Shaping a helical minibinder against a histidine triad protein

The target is a histidine triad nucleotide-binding protein from Chloroflexota. Its site combines hydrophobic side chains from a helix and nearby strands with loops of mixed polar and nonpolar character. All structures and binding effects described here are computed, not measured, and may be mistaken.

Target sequence: MFDPNCIFCKIAQGDIPAEKIYDDGTVFAIRDINPKAPTHVLVIPYEHVEALSDADPALVAAAARCFEVAPGIARDLGVAETGYRLIANQGLDSGQEVPHFHLHILAGRRLGSMG

Starting binder, 66 residues: SLEERMRKLVKFLEGLLAERAKVERAARSGEGMSPREAEHKRRGIQYSMDWVNRLMAQVREAMRRQ

Backbone model:
């Protein structure tokens, strides 16, 4: 699925430039343009998948792949031993901003409370 | 090229503005969009516009150095 008004879809297809610090053809990773921590990376599936609440097989696979690759990305970024937080936001109360599934990696300092 | 990057960014920004207008119309008419849904979509559009604006600023700076 592709949405021409989605920033992550445009980055995925190369229409909007971004350095992909990871890319395996199923998911890619970029630095957040507005980072909330010294390390703030987004792991993003190429597939435009909006809702976690649908028992959508494509979302489940995309989420699983993002989690599978996140530890290796964290290692390459040098935050594996000091620690990192993985966050997936869904919906308004979570603060989700882009309606395209993505997994945050936050690290590089003492992180704030969970909620 | 930097000019091509700028053109793509401007075109994408135009699309975001059009999408924002659609959200605002849908919210006013009450057809298929609650105020909460509209706020959610508006925040997402704003985040993407902020991304594009930062990229456009980077391209402008790069063009200035040429």
């Amino acid at each position: 699925m592709f949405d021409p008004n989605c920033i992550f879809c445009k980055i995925a297809q190369g229409d909007i430039p971004a350095e992909k610090i990871y890319d395996d053809g199923t998911v890619f990773a970029i630095r957040d343009i507005n980072p909330k921590a010294p390390t703030h990376v987004l792991v993003i599936p190429y597939e435009h998948v909006e809702a976690l609440s649908d028992a959508d097989p494509a979302l489940v696979a995309a989420a699983a792949r993002c989690f599978e690759v996140a530890p290796g990305i964290a290692r390459d970024l040098g935050v594996a031993e000091t620690g990192y937080r993985l966050i997936a936001n869904q919906g308004l109360d979570s603060g989700q901003e882009v309606p395209h599934f993505h997994l945050h990696i936050l690290a590089g300092r003492r992180l704030g409370s969970m909620g | 090229s930097l000019e091509e990057r700028m053109r793509k960014l401007v075109k994408f920004l135009e699309g975001l503005l059009a999408e924002r207008a659609k959200v605002e119309r849908a919210a006013r008419s009450g057809e298929g969009m609650s105020p909460r849904e509209a706020e959610h979509k508006r925040r997402g559009i704003q985040y993407s516009m902020d991304w594009v604006n930062r990229l456009m600023a980077q391209v402008r700076e790069a063009m200035r150095r040429q």

The binder's first helix lays R5, K8 and L9 along the target's D15 to P17 loop. Its second helix sets W51 among hydrophobic target residues and runs past the target's L92 to V98 stretch. This design is the first lead, and each round mutates the current lead.

In round 1, after K8R/F12S/R36A, predicted affinity is lower. Binder F12 covers target N5, C6, I7, K10 and I16, whereas serine reaches only I16. R36A removes a salt bridge to target D93, and R8 trades packing on target D15 for a hydrogen bond to the G14 backbone. Either truncation could explain the loss.

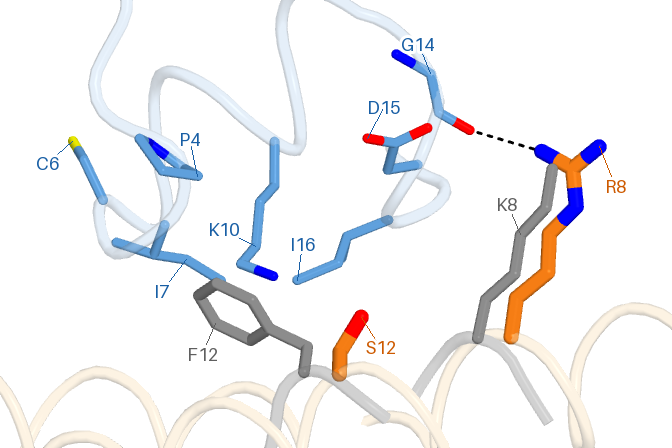
F12S and K8R near target I7, K10, G14, D15 and I16, with old side chains gray, new ones orange and target residues blue. In every panel, a dashed line is a polar contact in that particular model; the text follows the consensus of the predictions, so the two can differ.

In round 2, R5E/H40M/W51F is predicted to enhance affinity, and it becomes the current lead. E5 still rests on target P17, and M40 inherits the histidine's contacts with target G91, L92 and Q96. The smaller F51 keeps target I7, I11, I30 and I33 while exchanging F8 for A18. Binder L9 gains target P17, and binder E39 and R43 engage target L92. Less polar side chains at 40 and 51 may suit these surfaces, but no mutation is isolated.

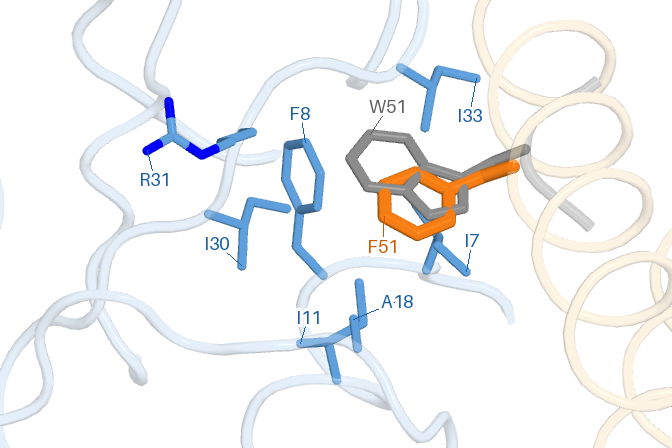
W51F among target I7, F8, I11, A18, I30 and I33.

Round 3 sets G44E against the current lead, and the predicted advantage goes to the variant, which is carried forward. The backbone hydrogen bond to target E97 persists and the new side chain meets target P99, although binder M40 leaves target G91. Both the added packing and the replacement of a helix-destabilizing glycine may help.

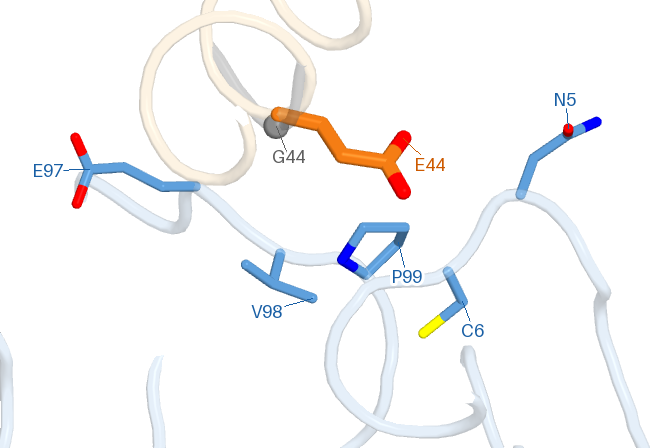
G44E beside target E97, V98 and P99.

In round 4, Q58E is binding-neutral in the prediction and is not retained. Neither side chain makes lasting contact with the target.

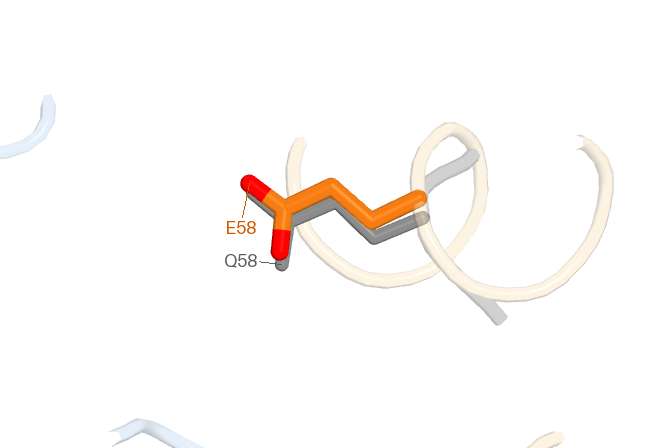
Q58E, with no target residue close enough to draw.

In round 5, the expected consequence of E5A/E39Y/E44R is greatly weakened binding. A5 keeps target P17, but Y39 loses target L92, as does binder R43. R44 hydrogen-bonds to target Q96 in place of the backbone bond to E97. Salt bridges gained by binder R36 and R43, to target D93 and E97, evidently do not compensate, so extra polar contacts need not mean a better design.

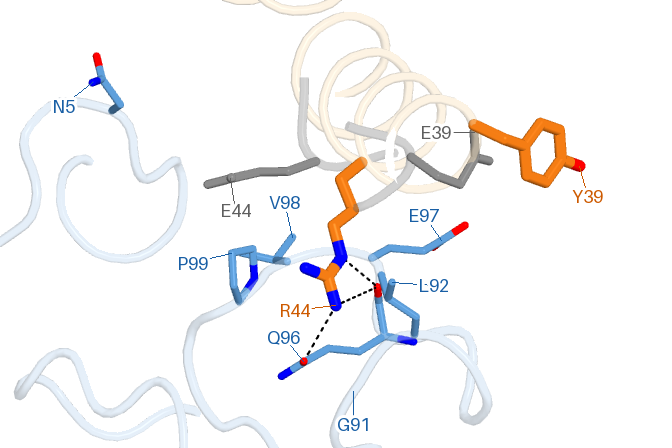
E44R and E39Y near target L92, Q96, E97 and P99.

After L17K in round 6, computed affinity is about the same, and the current lead stands. Binder position 17 holds no steady contact as either leucine or lysine, which probably explains its tolerance.

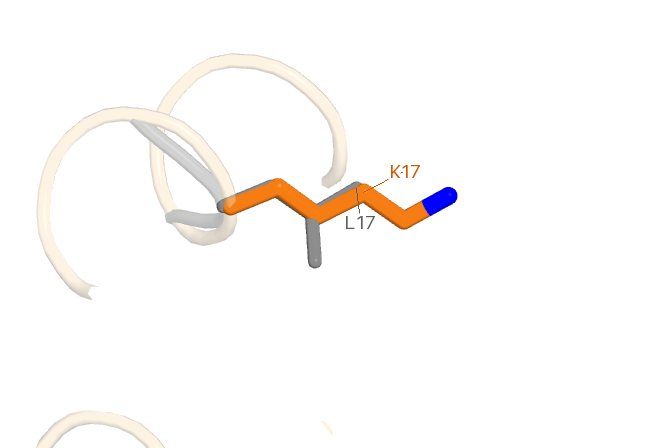
L17K, with no target residue within drawing range.

In round 7, E19Y is modelled as affinity-neutral and is set aside. The glutamate by now only grazes target N5. Tyrosine packs against it, but covering this polar loop residue apparently adds little.

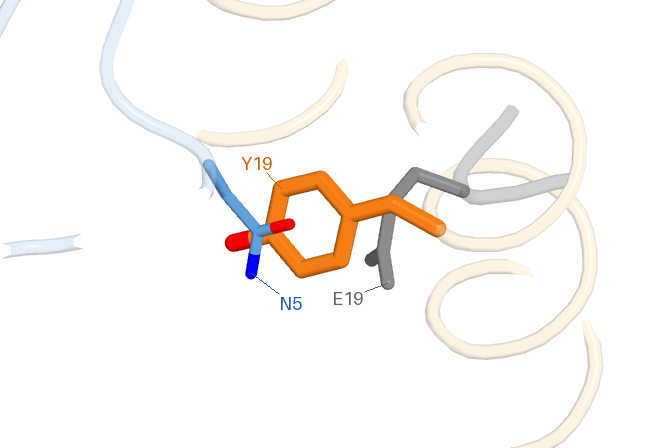
E19Y beside target N5.

Round 8 compares E5R/K8R/R43A with the current lead, which has a large predicted advantage. Binder R43 lies against target L92 and hydrogen-bonds to its backbone, while alanine touches only target E97. R5 keeps target P17, and R8 merely brushes target G14 and D15. Losing the hold on L92 is a plausible cause, though the charge reversal at binder position 5 may contribute.

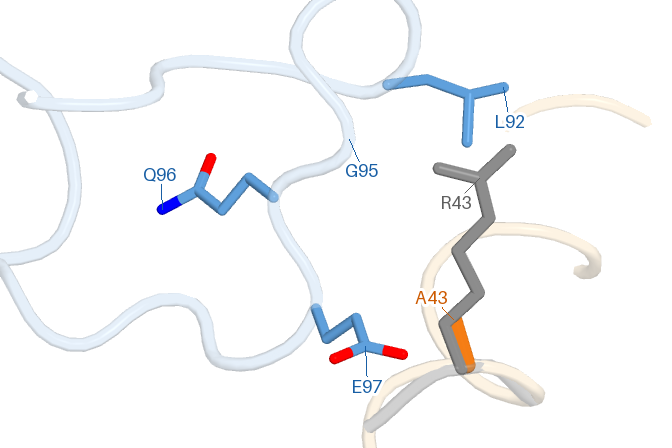
R43A near target L92, G95, Q96 and E97.

In round 9, L9I is neutral for predicted binding and is not adopted. Both isomers contact target I16 and P17, suggesting that this nonpolar patch accepts either branching pattern.

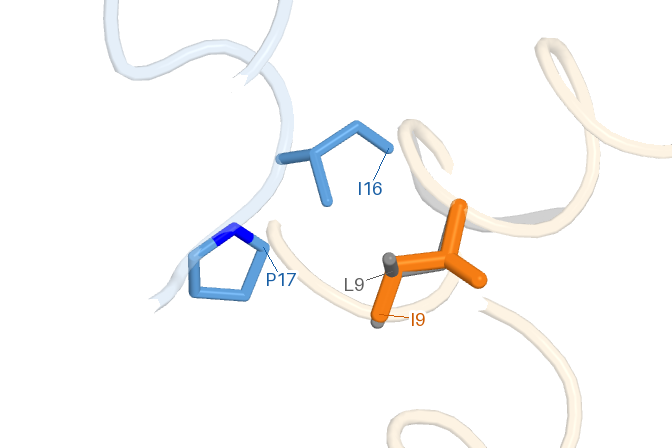
L9I against target I16 and P17.

In round 10, the computed consequence of Y47L is much weaker binding. The tyrosine spans target F8, I33, E97 and V98, but leucine retains only E97 and V98. Binder E39 also leaves target L92, and binder R43 and E44 lose their hydrogen bonds to the target backbone. The long aromatic side chain seems to bridge the two sides of the site and keep its helix seated.

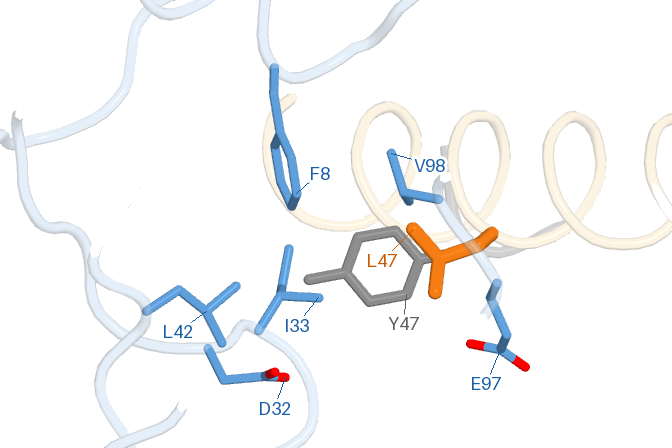
Y47L among target F8, D32, I33, E97 and V98.

After M40Y in round 11, predicted affinity is far lower. Methionine lies across target L92 and Q96. Tyrosine stays on L92 and bonds to its backbone but gives up Q96, and the backbone bond between binder E44 and target E97 disappears. A rigid ring probably fits less well here than a flexible chain.

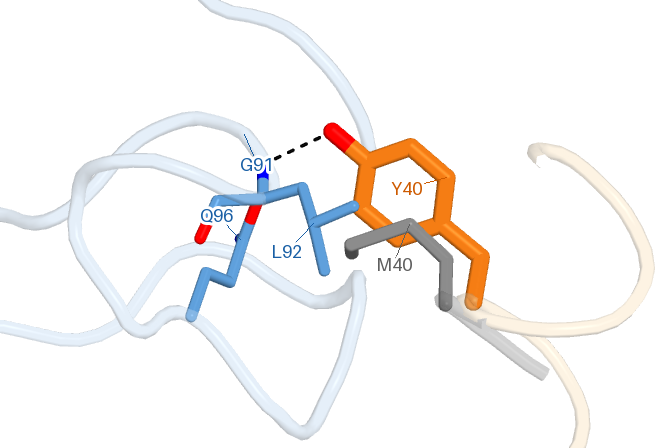
M40Y near target G91, L92 and Q96.

In round 12, K8R/L17K/A38V/Q58E is computed to be affinity-enhancing, and all four mutations are carried forward. R8 keeps the lysine's packing on target D15 and adds a hydrogen bond to its backbone, while binder L55 gains target P17. The other three have no stable contacts, and L17K and Q58E are each neutral alone. This points toward R8, but A38V or a combined effect cannot be excluded, and K8R also appears in the losses of rounds 1 and 8, where it lacks this bond.

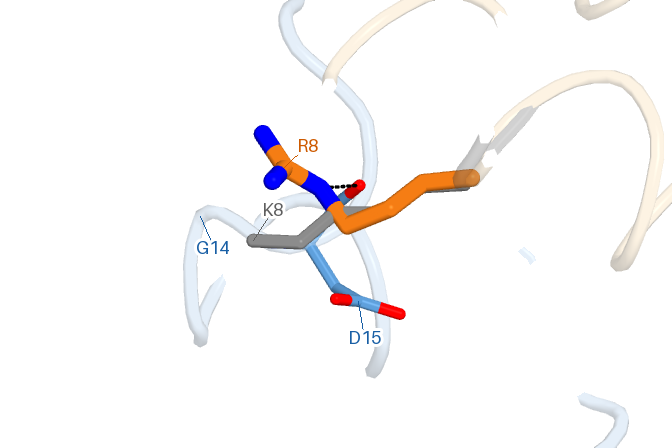
K8R beside target G14 and D15.

Round 13 matches D50E against the current lead, and the prediction is a tie, so D50 stays. Aspartate hardly reaches target I33 and N34, while the longer glutamate hydrogen-bonds to N34. That bond may do little more than replace bonds to water.

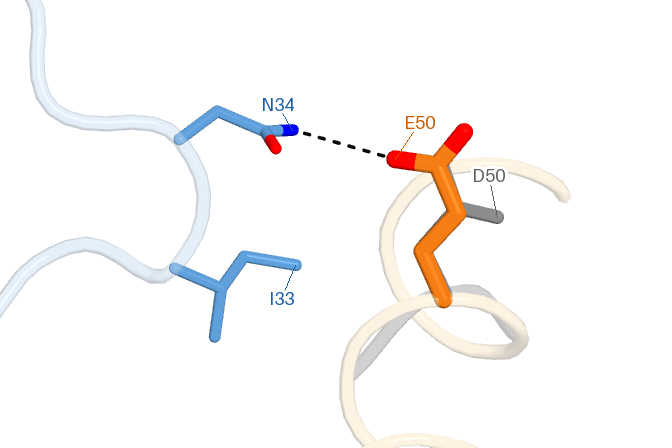
D50E near target I33 and N34.

In round 14, R8N/E39L/L55F is a predicted loss for binding. The short N8 forfeits the backbone bond to target D15. L39 still meets target L92, and F55 adds target I16 to the leucine's P17 and A18, but binder E44 loses its bond to target E97. The lost hydrogen bonds may outweigh the extra nonpolar contact.

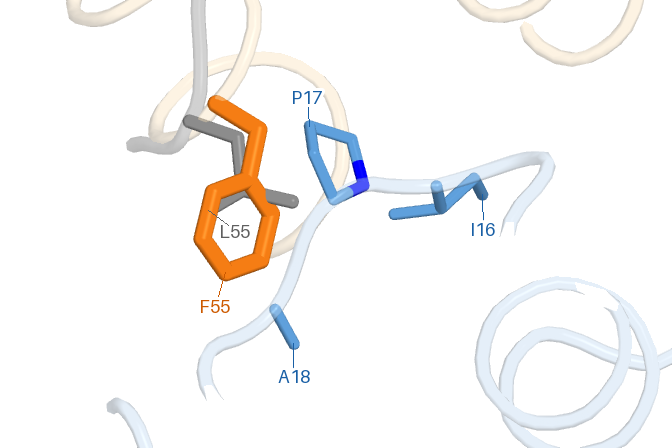
L55F beside target I16, P17 and A18.

In round 15, the modelled consequence of F12S/E44M/L55K is severely weakened binding. The variant cannot be placed reliably on the target, so its contacts are unknown. In the current lead, F12 and L55 cover nonpolar target residues including I7, I16 and P17, which serine and lysine would probably suit poorly. Replacing E44, beside target P99, may also matter.

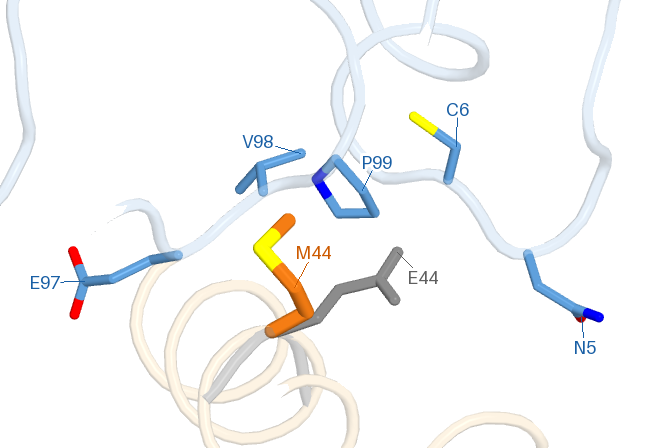
E44M near target E97, V98 and P99, with the variant laid onto the earlier design's pose.

After E5R/R8K/F12L in round 16, expected affinity is much lower. L12 keeps target K10 and I16 but misses N5 and I7, and K8 loses target D15. Although R5 remains on target P17, binder L9 and L55 lose it. The first helix appears to loosen, with no single mutation clearly responsible.

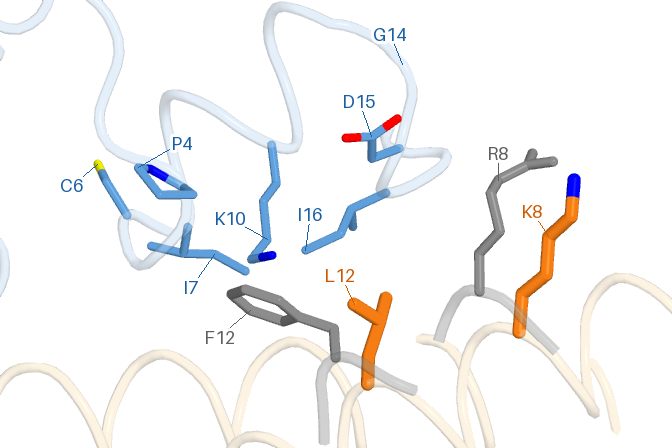
F12L and R8K near target I7, K10, D15 and I16.

In round 17, E5I is predicted to reduce affinity. Isoleucine touches target P17 as glutamate does, yet binder L9 and L55 lose that proline and binder R8 loses its bond to target D15. The cost seems to fall on neighbouring contacts.

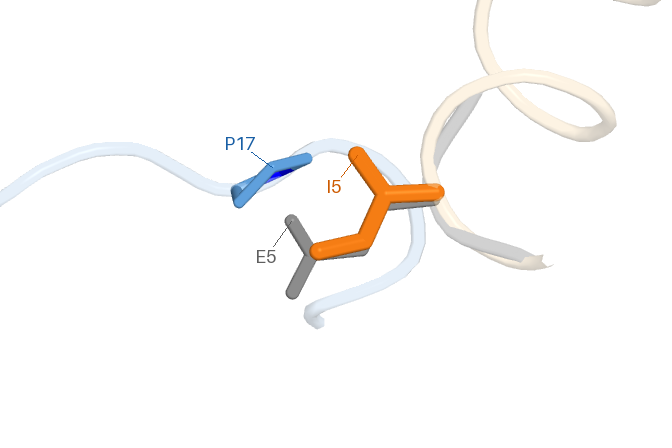
E5I beside target P17.

Round 18 weighs E5L against the current lead, and the predicted advantage stays with the lead. Leucine also meets target P17, but binder R8, L9 and F51 lose packing on target D15, P17 and A18, respectively. Since both isomers fare worse, glutamate's charge may help organize this region, although its own contact does not show how.

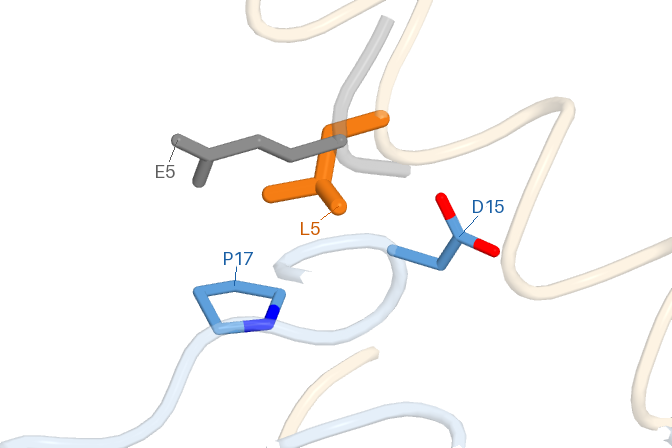
E5L near target D15 and P17.

The best design is therefore that of round 12, carrying R5E/K8R/L17K/A38V/H40M/G44E/W51F/Q58E. It is predicted to bind far better than the start, and its interface is modelled with confidence.

Final sequence: SLEEEMRRLVKFLEGLKAERAKVERAARSGEGMSPREVEMKRREIQYSMDFVNRLMAEVREAMRRQ

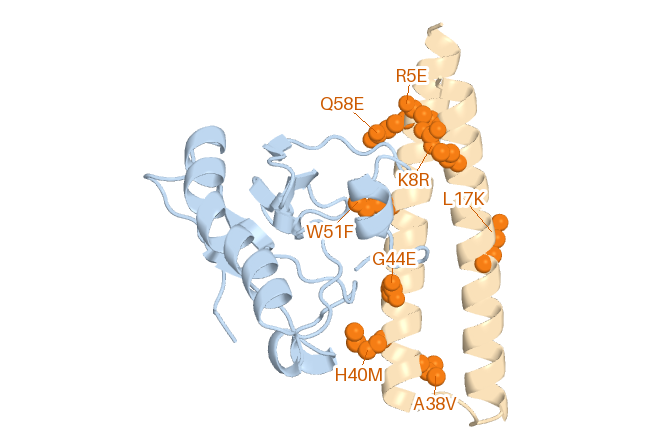
The final complex, with the target pale blue, the binder pale orange and side chains that differ from the start as orange spheres.

The predictions favor a binder with an aromatic core: F12 over target I7 and I16, Y47 spanning target F8, I33 and V98, and F51 among the target's isoleucines. Only Y47 is tested alone. Along target L92 to P99, they favor flexible M40, an R43 that reaches the target backbone, and glutamate over glycine at 44. Along target D15 to A18, they favor E5, a hydrogen-bonding R8, leucine or isoleucine at 9 and, less certainly, leucine at 55. Binder positions 17, 19, 50 and 58 tolerate the mutations tried. The changes to avoid are leucine at 47, tyrosine at 40, branched hydrophobic residues at 5 and probably smaller side chains at 12 or 43, along with any new contact that comes at the expense of existing hydrogen bonds to the target backbone.